Mutating a minibinder against a sugar O-acetyltransferase

The target is the sugar O-acetyltransferase of Skermanella stibiiresistens.

Target sequence: MTGPVVIVGAGGHAKVVRDALESAGFVIAGVTERDAAAAARNFPDLPYLGTDEGLADRFAPTAGYLTIGVGGACSTDGRRRLHERFSDQGYRFARVVHRMAYLAAGVQVSEGVQVMAGAVIQPGASVGAYALINTRAVVDHDCFVGAHAHVGPNATLTAAVWVGAGAFVGAGATVLPGRRIGAGALIAAGAVVTRDVPDGLRVAGVPAAPLTPRRG

Starting binder sequence: MEEVLEAFREDFRELGYDASEEEVEEAARRFSRRAPFSPGYVENPLGRLNVRSFAEPYVMRKRQ

Structure prediction before any mutation:
């Protein structure tokens, strides 16, 4: 289903997104990237459409869809700003679901969601706009994943977990049933979250505890 | 709370869904039972997005 799609950003995450797009039968119209050498290195076989400035002259909002190729190492802010900027210009975002992902019957994913290979989303869960459910992540039954949230590779959200908008759940983290991860919170890779995490709080470890501010 | 109700009204309108007041109250009630929020929640951009993220699936279920 599928109009042509441009990948915004040509780094490492964009390679994963390309795989998902191809698995789902999308036509890829090209990539944008500030660093032309990176685009040439990572996508020598796709059209390079220049930077994301002035994209409308080369790929109008009515010509198809965008998807964000920027992943972010421990923040969702960069992806969110790109989504907001292009949405303000009238662009629509593809719903990208890898052919090897499993979405239970009735699961709803919103505009701009990316669901990568091996991810599992179980009954009753919902995934808000522009969220990223990364490789082999598990979103168990009745979870809520807010807009722009990132559920990292191999992370597990168990039953009825709430992940607030813009929250970052690091690779391999586990969140116990019913826990609430606040908007913009960061769960470090490998953490086991046993208690609710307030908005904006960064936690790490097993069991997860607030990260100590930089010494100083 | 009244700010959450108004956020749902705005989101339903933007989604093109003609929600009754009963539906707005139902959505806000379900949201408030689960969402971790504090005073001024919907004025925070990320908190406001949680409301939108909750409103979209609500509308999708009603339109099925």
């Amino acid at each position: 289903m599928t109009g042509p799609v441009v990948i915004v950003g040509a780094g490492g995450h964009a390679k994963v997104v390309r795989d998902a797009l191809e698995s789902a039968g999308f036509v890829i119209a090209g990539v944008t990237e500030r660093d032309a050498a990176a685009a040439a290195r990572n996508f020598p076989d796709l059209p390079y459409l220049g930077t994301d400035e002035g994209l409308a002259d080369r790929f109008a909002p009515t010509a198809g869809y965008l998807t964000i190729g920027v992943g972010g190492a421990c923040s969702t802010d960069g992806r969110r700003r790109l989504h907001e900027r292009f949405s303000d210009q009238g662009y629509r975002f593809a719903r990208v679901v890898h052919r090897m992902a499993y979405l239970a019957a009735g699961v709803q994913v919103s505009e701009g969601v990316q669901v990568m290979a091996g991810a599992v989303i179980q009954p009753g869960a919902s995934v808000g706009a522009y969220a990223l459910i990364n490789t082999r992540a598990v979103v168990d039954h009745d979870c809520f994943v807010g807009a722009h949230a990132h559920v990292g590779p191999n992370a597990t959200l168990t039953a009825a977990v709430w992940v607030g908008a813009g929250a970052f759940v690091g690779a391999g983290a586990t969140v116990l049933p019913g826990r609430r991860i606040g908007a913009g919170a960061l769960i470090a890779a490998g953490a086991v979250v046993t208690r609710d995490v307030p908005d904006g709080l960064r936690v790490a470890g097993v069991p997860a505890a607030p990260l100590t501010p930089r010494r100083g | 709370m009244e700010e959450v109700l108004e956020a749902f009204r705005e989101d339903f309108r933007e989604l093109g869904y003609d929600a009754s007041e009963e539906e707005v109250e139902e959505a806000a009630r379900r949201f408030s039972r689960r969402a971790p929020f504090s005073p001024g929640y919907v004025e925070n951009p990320l908190g406001r997005l949680n409301v939108r993220s909750f409103a979209e699936p609500y509308v999708m279920r009603k339109r099925q």

Every structure and binding outcome here is a computational prediction, not a measurement.

Mutant 1. The starting binder, our first parent, receives F54Y and R61P, both in helix 3. F54 rests against target F144 and W162, while R61 only grazes target Q108. The predicted verdict is an impaired binder, and the parent stays. The mutant cannot be placed reliably on the target. Proline may disrupt the helix, or the tyrosine hydroxyl may fit poorly among the target's rings, but the two effects cannot be separated.

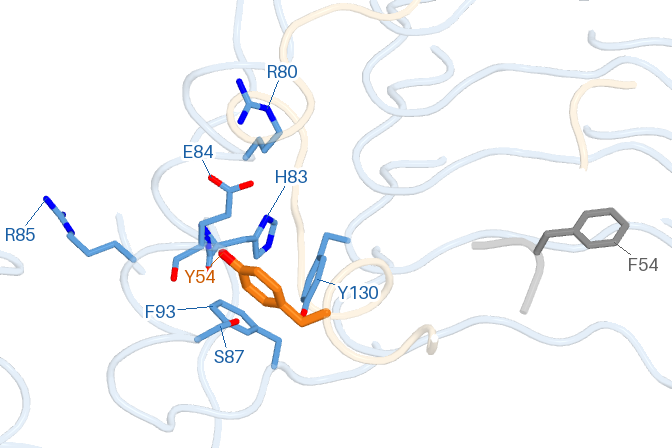
F54Y, overlaid on the parent's pose, with the old side chain in gray, the new one in orange and target residues, including R80, H83, F93 and Y130, in blue. These views use one predicted model apiece and draw its polar contacts as dashes; the text counts only contacts that most of the models share.

Mutant 2. S53T adds a methyl group to a helix 3 serine that touches target F144 and G146 and hydrogen-bonds to the backbone of target A147. Predicted binding with S53T worsens, so serine stays. No dependable pose emerges. Perhaps the branched side chain is hard to accommodate where this parent holds its helix.

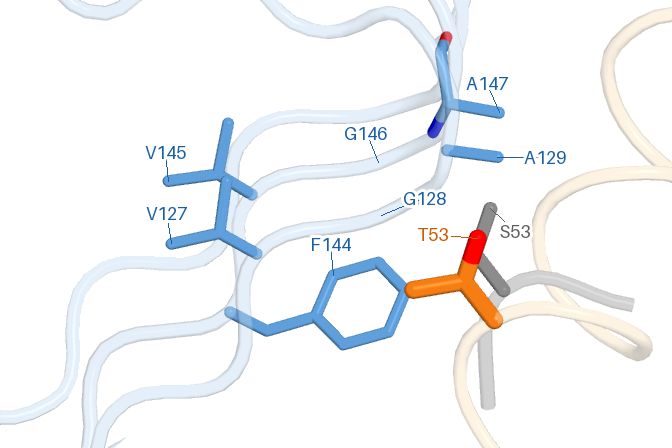
S53T, with target F144, G146 and A147.

Mutant 3. P57F replaces a helix 3 proline that lies against target S126. In its presence, modelled binding appears essentially unaffected, and the parent is kept. F57 spreads over target S126, V127, G128 and F144, and binder R61 gains a hydrogen bond to target S126. However, binder S53 loses its contact with target G146 and its bond to target A147, so gains and losses may cancel.

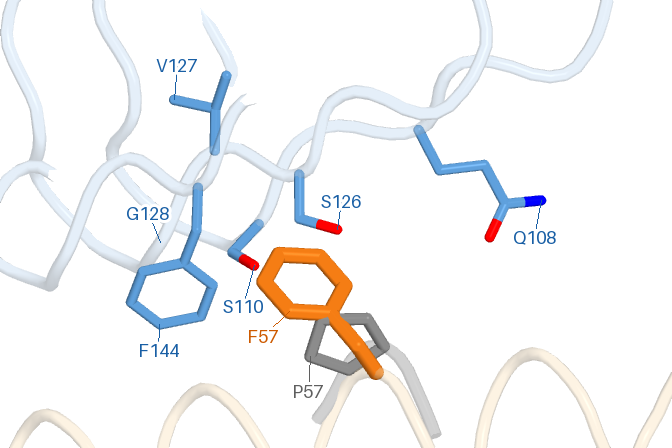
P57F, with target S126, V127, G128 and F144.

Mutant 4. P57F is now paired with G47A, at a helix 3 glycine that only brushes target A183. The model says the pair greatly strengthens the interface, and this mutant becomes the parent. A47 lightly touches target A183 and D199, and F57 meets target Q108, S126, V127 and F144. Binder N44 gains a hydrogen bond to target D199 and binder N50 reaches target F144, while S53 loses the same contacts as in mutant 3. Since P57F alone is neutral, G47A makes the difference, though it may need F57 beside it. Alanine favors a helix more than glycine does, so it probably helps by steadying its neighbors.

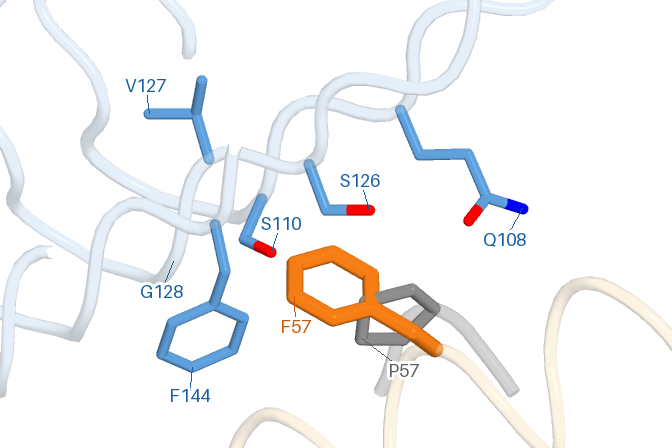
P57F, with target Q108, S126, V127 and F144.

Mutant 5. A35V enlarges a helix 2 alanine lying on target W162, and M60S shortens a helix 3 methionine lying on target Q108. Against the parent, the predicted advantage goes to the parent by a wide margin, and both mutations are dropped. There is no trustworthy pose to inspect. Valine may crowd the tryptophan, serine may fall short of the glutamine, or both.

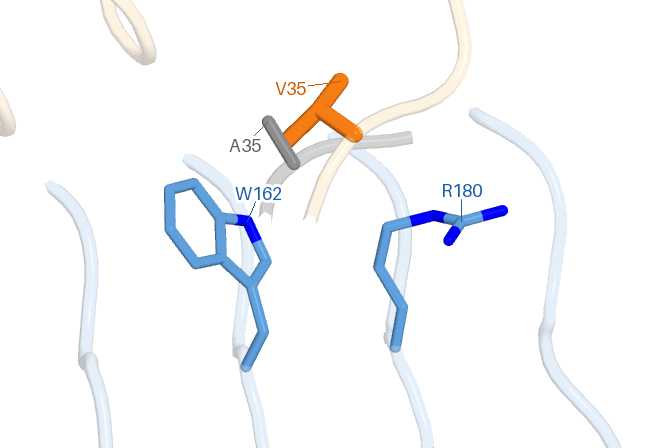
A35V, with target W162 and R180.

Mutant 6. F57W enlarges the binder ring that contacts target Q108, S126, V127 and F144. The computed verdict is a severely impaired binder, so F57 remains. The model settles on no clear placement. Since proline and phenylalanine are both accepted here, tryptophan's double ring may simply be too bulky.

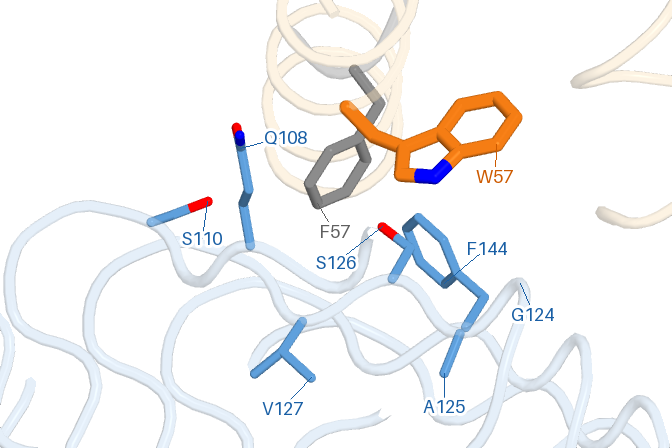
F57W, with target Q108, S126, V127 and F144.

Mutant 7. L46I and M60Q both alter helix 3, where L46 sits against target R80 and A183, and M60 against target Q108. Predicted binding with the pair worsens sharply, and neither is kept. I46 retains its partners and adds target A165, as does binder N50. But Q60 only skims target Q108 and S110, and binder N44 loses its bond to target D199. Isoleucine's branch near the backbone may shift the helix, or polar glutamine may pack less well than methionine.

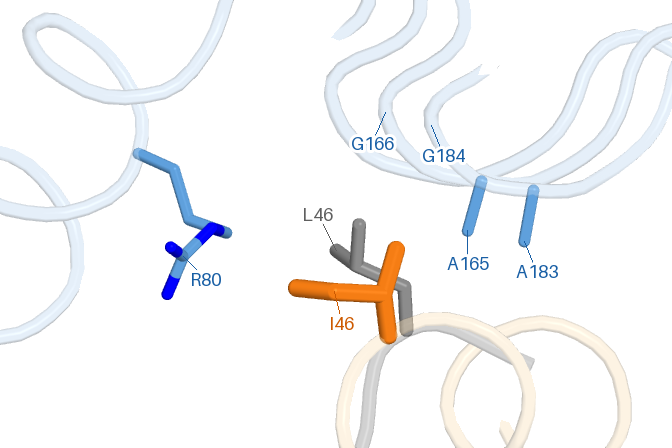
L46I, with target R80, A165 and A183.

Mutant 8. P36G removes a proline ring that touches target W162 and R180 from the loop after helix 2. With this mutation present, modelled binding appears enhanced, and the mutant becomes the parent. G36 makes only faint contact with target R80's fellow arginine R180, and binder N50 loses target F144, so the contacts do not explain the gain. Glycine's flexible backbone may let the end of helix 2 settle more comfortably.

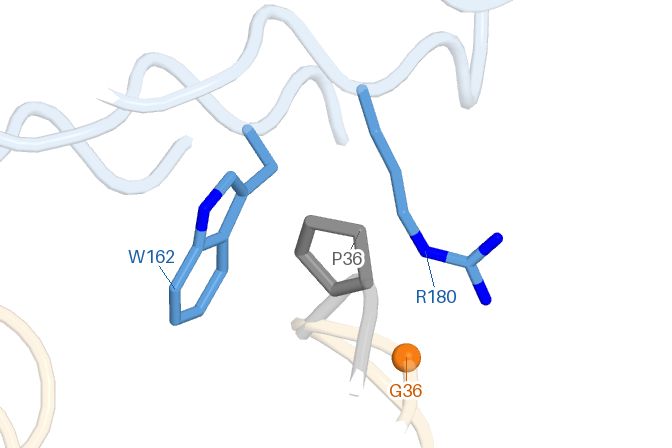
P36G, with target W162 and R180.

Mutant 9. N50I replaces a helix 3 asparagine that nestles against target W162 and G164 and hydrogen-bonds to the backbone of target A165. The model says it greatly weakens the interface, and N50 stays. No convincing pose is found. Isoleucine's side chain cannot hydrogen-bond, so it would probably cover a polar backbone group while leaving it without a partner.

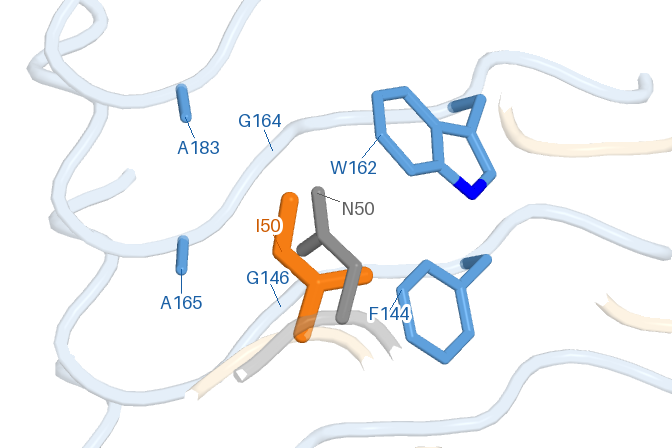
N50I, with target W162, G164 and A165.

Mutant 10. R33K and R34Q change adjacent arginines in helix 2, both of which hydrogen-bond through their backbones to target R180. R34 also lies along target W162 and bonds to the backbone of target D142 and A160. The computed comparison strongly favors the parent, which is retained. The bonds to R180 and the contact with W162 survive, but Q34 bonds to neither D142 nor A160. Arginine's long reach and positive tip suit backbone carbonyls, so R34Q is the likelier cause, although it is not tested alone.

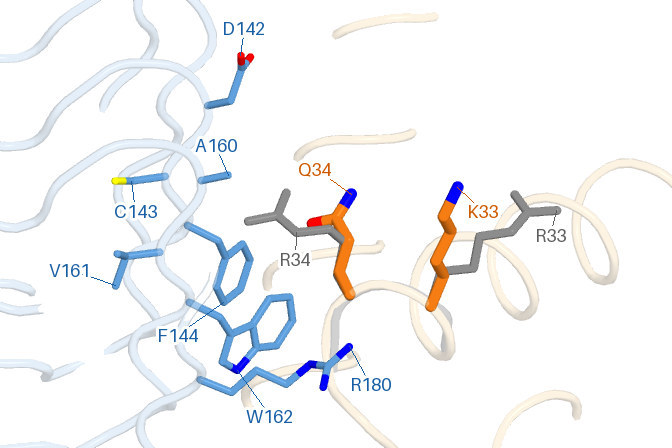
R34Q and R33K, with target D142, A160, W162 and R180.

Mutant 11. S53T returns in the current parent, where S53 rests on target F144. The predicted verdict is an improved binder, and it becomes the parent. T53 keeps that contact, while binder L46, L49 and N50 gain contacts with target A165, A147 and F144, respectively. Binder F57 gives up target G128 and F144. In mutant 2, the serine being replaced has a hydrogen bond to target A147; here that bond is already gone. Threonine may therefore cost less now and nudge the helix into a closer fit. The same mutation can fare differently in different parents.

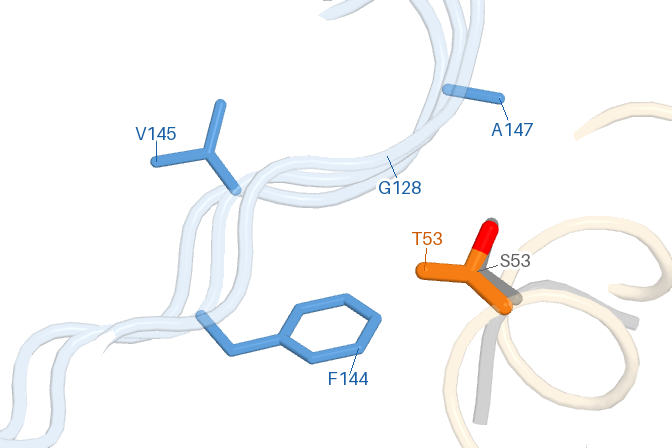
S53T, with target G128, F144, V145 and A147.

Mutant 12. F54N puts a small polar side chain in place of the helix 3 ring that meets target F144 and W162. Binding is predicted to worsen greatly, and F54 stays. N54 scarcely reaches either ring. Binder R34 also loses its bond to the backbone of target A160, and binder R61 loses one to the backbone of target G124. The aromatic packing seems to hold both helices in position.

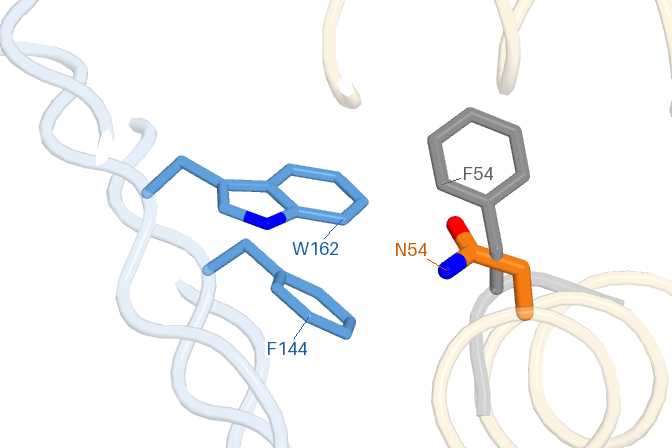
F54N, with target F144 and W162.

Mutant 13. L46N and F57M change two hydrophobic residues of helix 3. L46 now contacts target R80 and A165, and F57 contacts target S126 and V127. With both mutations present, modelled binding appears much diminished, and the parent stands. N46 trades its packing for a hydrogen bond to R80, and M57 keeps only S126. Binder T53 gains contact with target G128 and a bond to the backbone of target A147. The new bonds apparently cannot repay the lost packing, though neither mutation can be blamed alone.

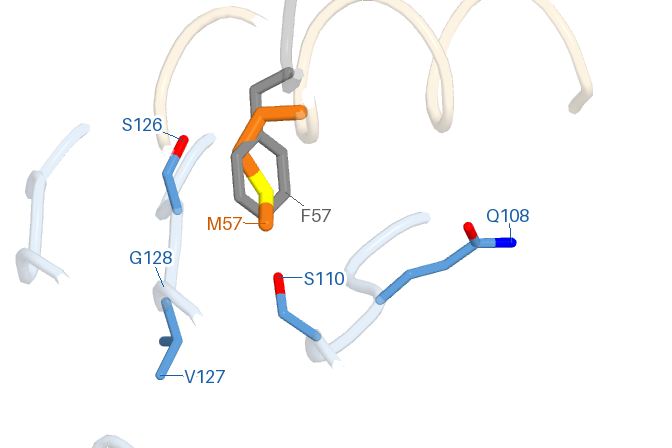
F57M, with target S126, V127 and G128.

Mutant 14. Q64H changes the binder's C-terminal residue, which just brushes target G106. The model says the interface is about as strong as before, and Q64 is kept. H64 makes no lasting contact with the target, suggesting that this loose end contributes little.

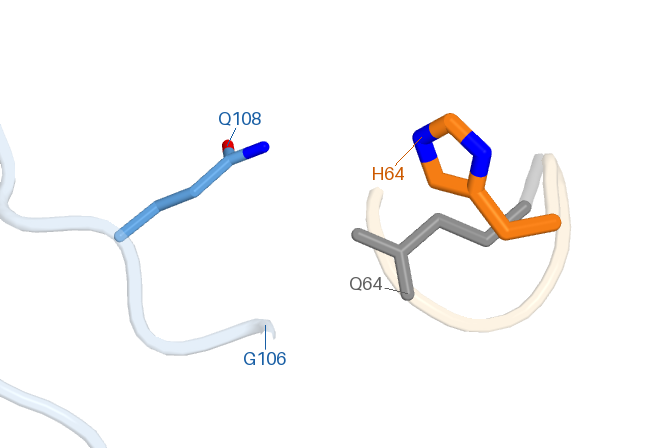
Q64H, with target G106 and Q108.

Mutant 15. E56K reverses the charge of a helix 3 glutamate in only slight contact with target S110. In predicted binding, the parent has a large advantage and is retained. The mutant has no reliable pose, and so light a contact does not explain the loss. Extra positive charge may disturb the helix or its electrostatic fit to the target.

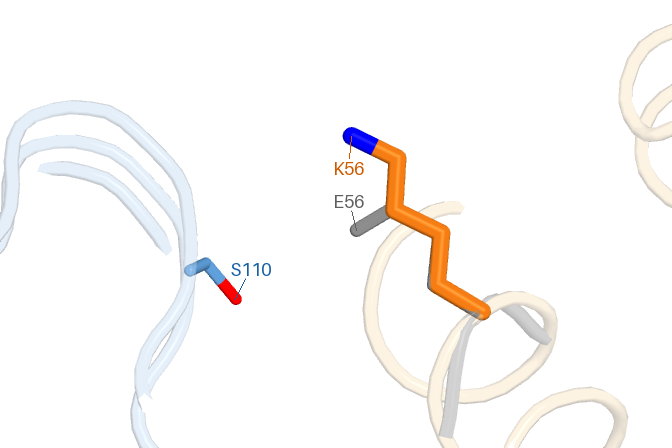
E56K, overlaid on the parent's pose, with target S110.

The best design overall is mutant 11, which carries P36G, G47A, S53T and P57F. It is predicted to bind far better than the starting design, and its interface is modelled with confidence.

Final binder sequence: MEEVLEAFREDFRELGYDASEEEVEEAARRFSRRAGFSPGYVENPLARLNVRTFAEFYVMRKRQ

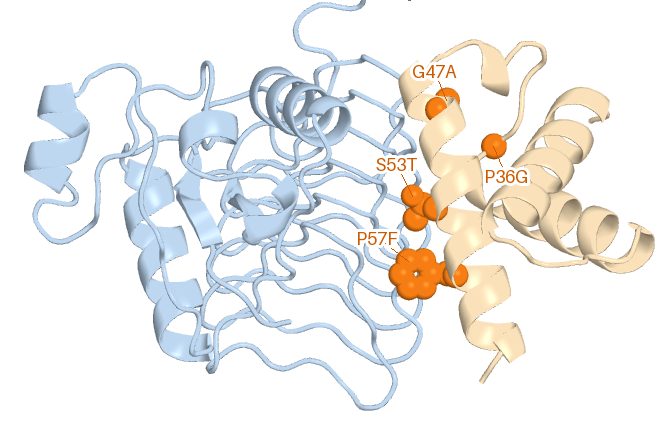
The whole final complex, with the target in pale blue, the binder in pale orange and the side chains that differ from the start as orange spheres.

The predictions favor a binder that covers target F144 and W162 and hydrogen-bonds to the target backbone nearby. Binder position 54 is best served by phenylalanine, which touches both rings, while binder F31 and A35 add packing on W162. Position 50 favors asparagine, which bonds to target A165, and position 34 appears to need arginine's reach to target D142 and A160. Along helix 3, hydrophobic L46, L49, F57 and M60 extend the contact, and R61 bonds to target G124, A125 and S126.

Small residues that probably set the binder's shape matter too. The predictions favor glycine at 36, alanine at 47 alongside F57, and threonine at 53 once those are in place. They disfavor asparagine at 54, isoleucine at 50, tryptophan at 57 and lysine at 56. The substitutions at binder positions 33, 34, 35, 46, 60 and 61 fare poorly but are tested only in pairs, so keeping the original residues there is a sensible, less certain choice.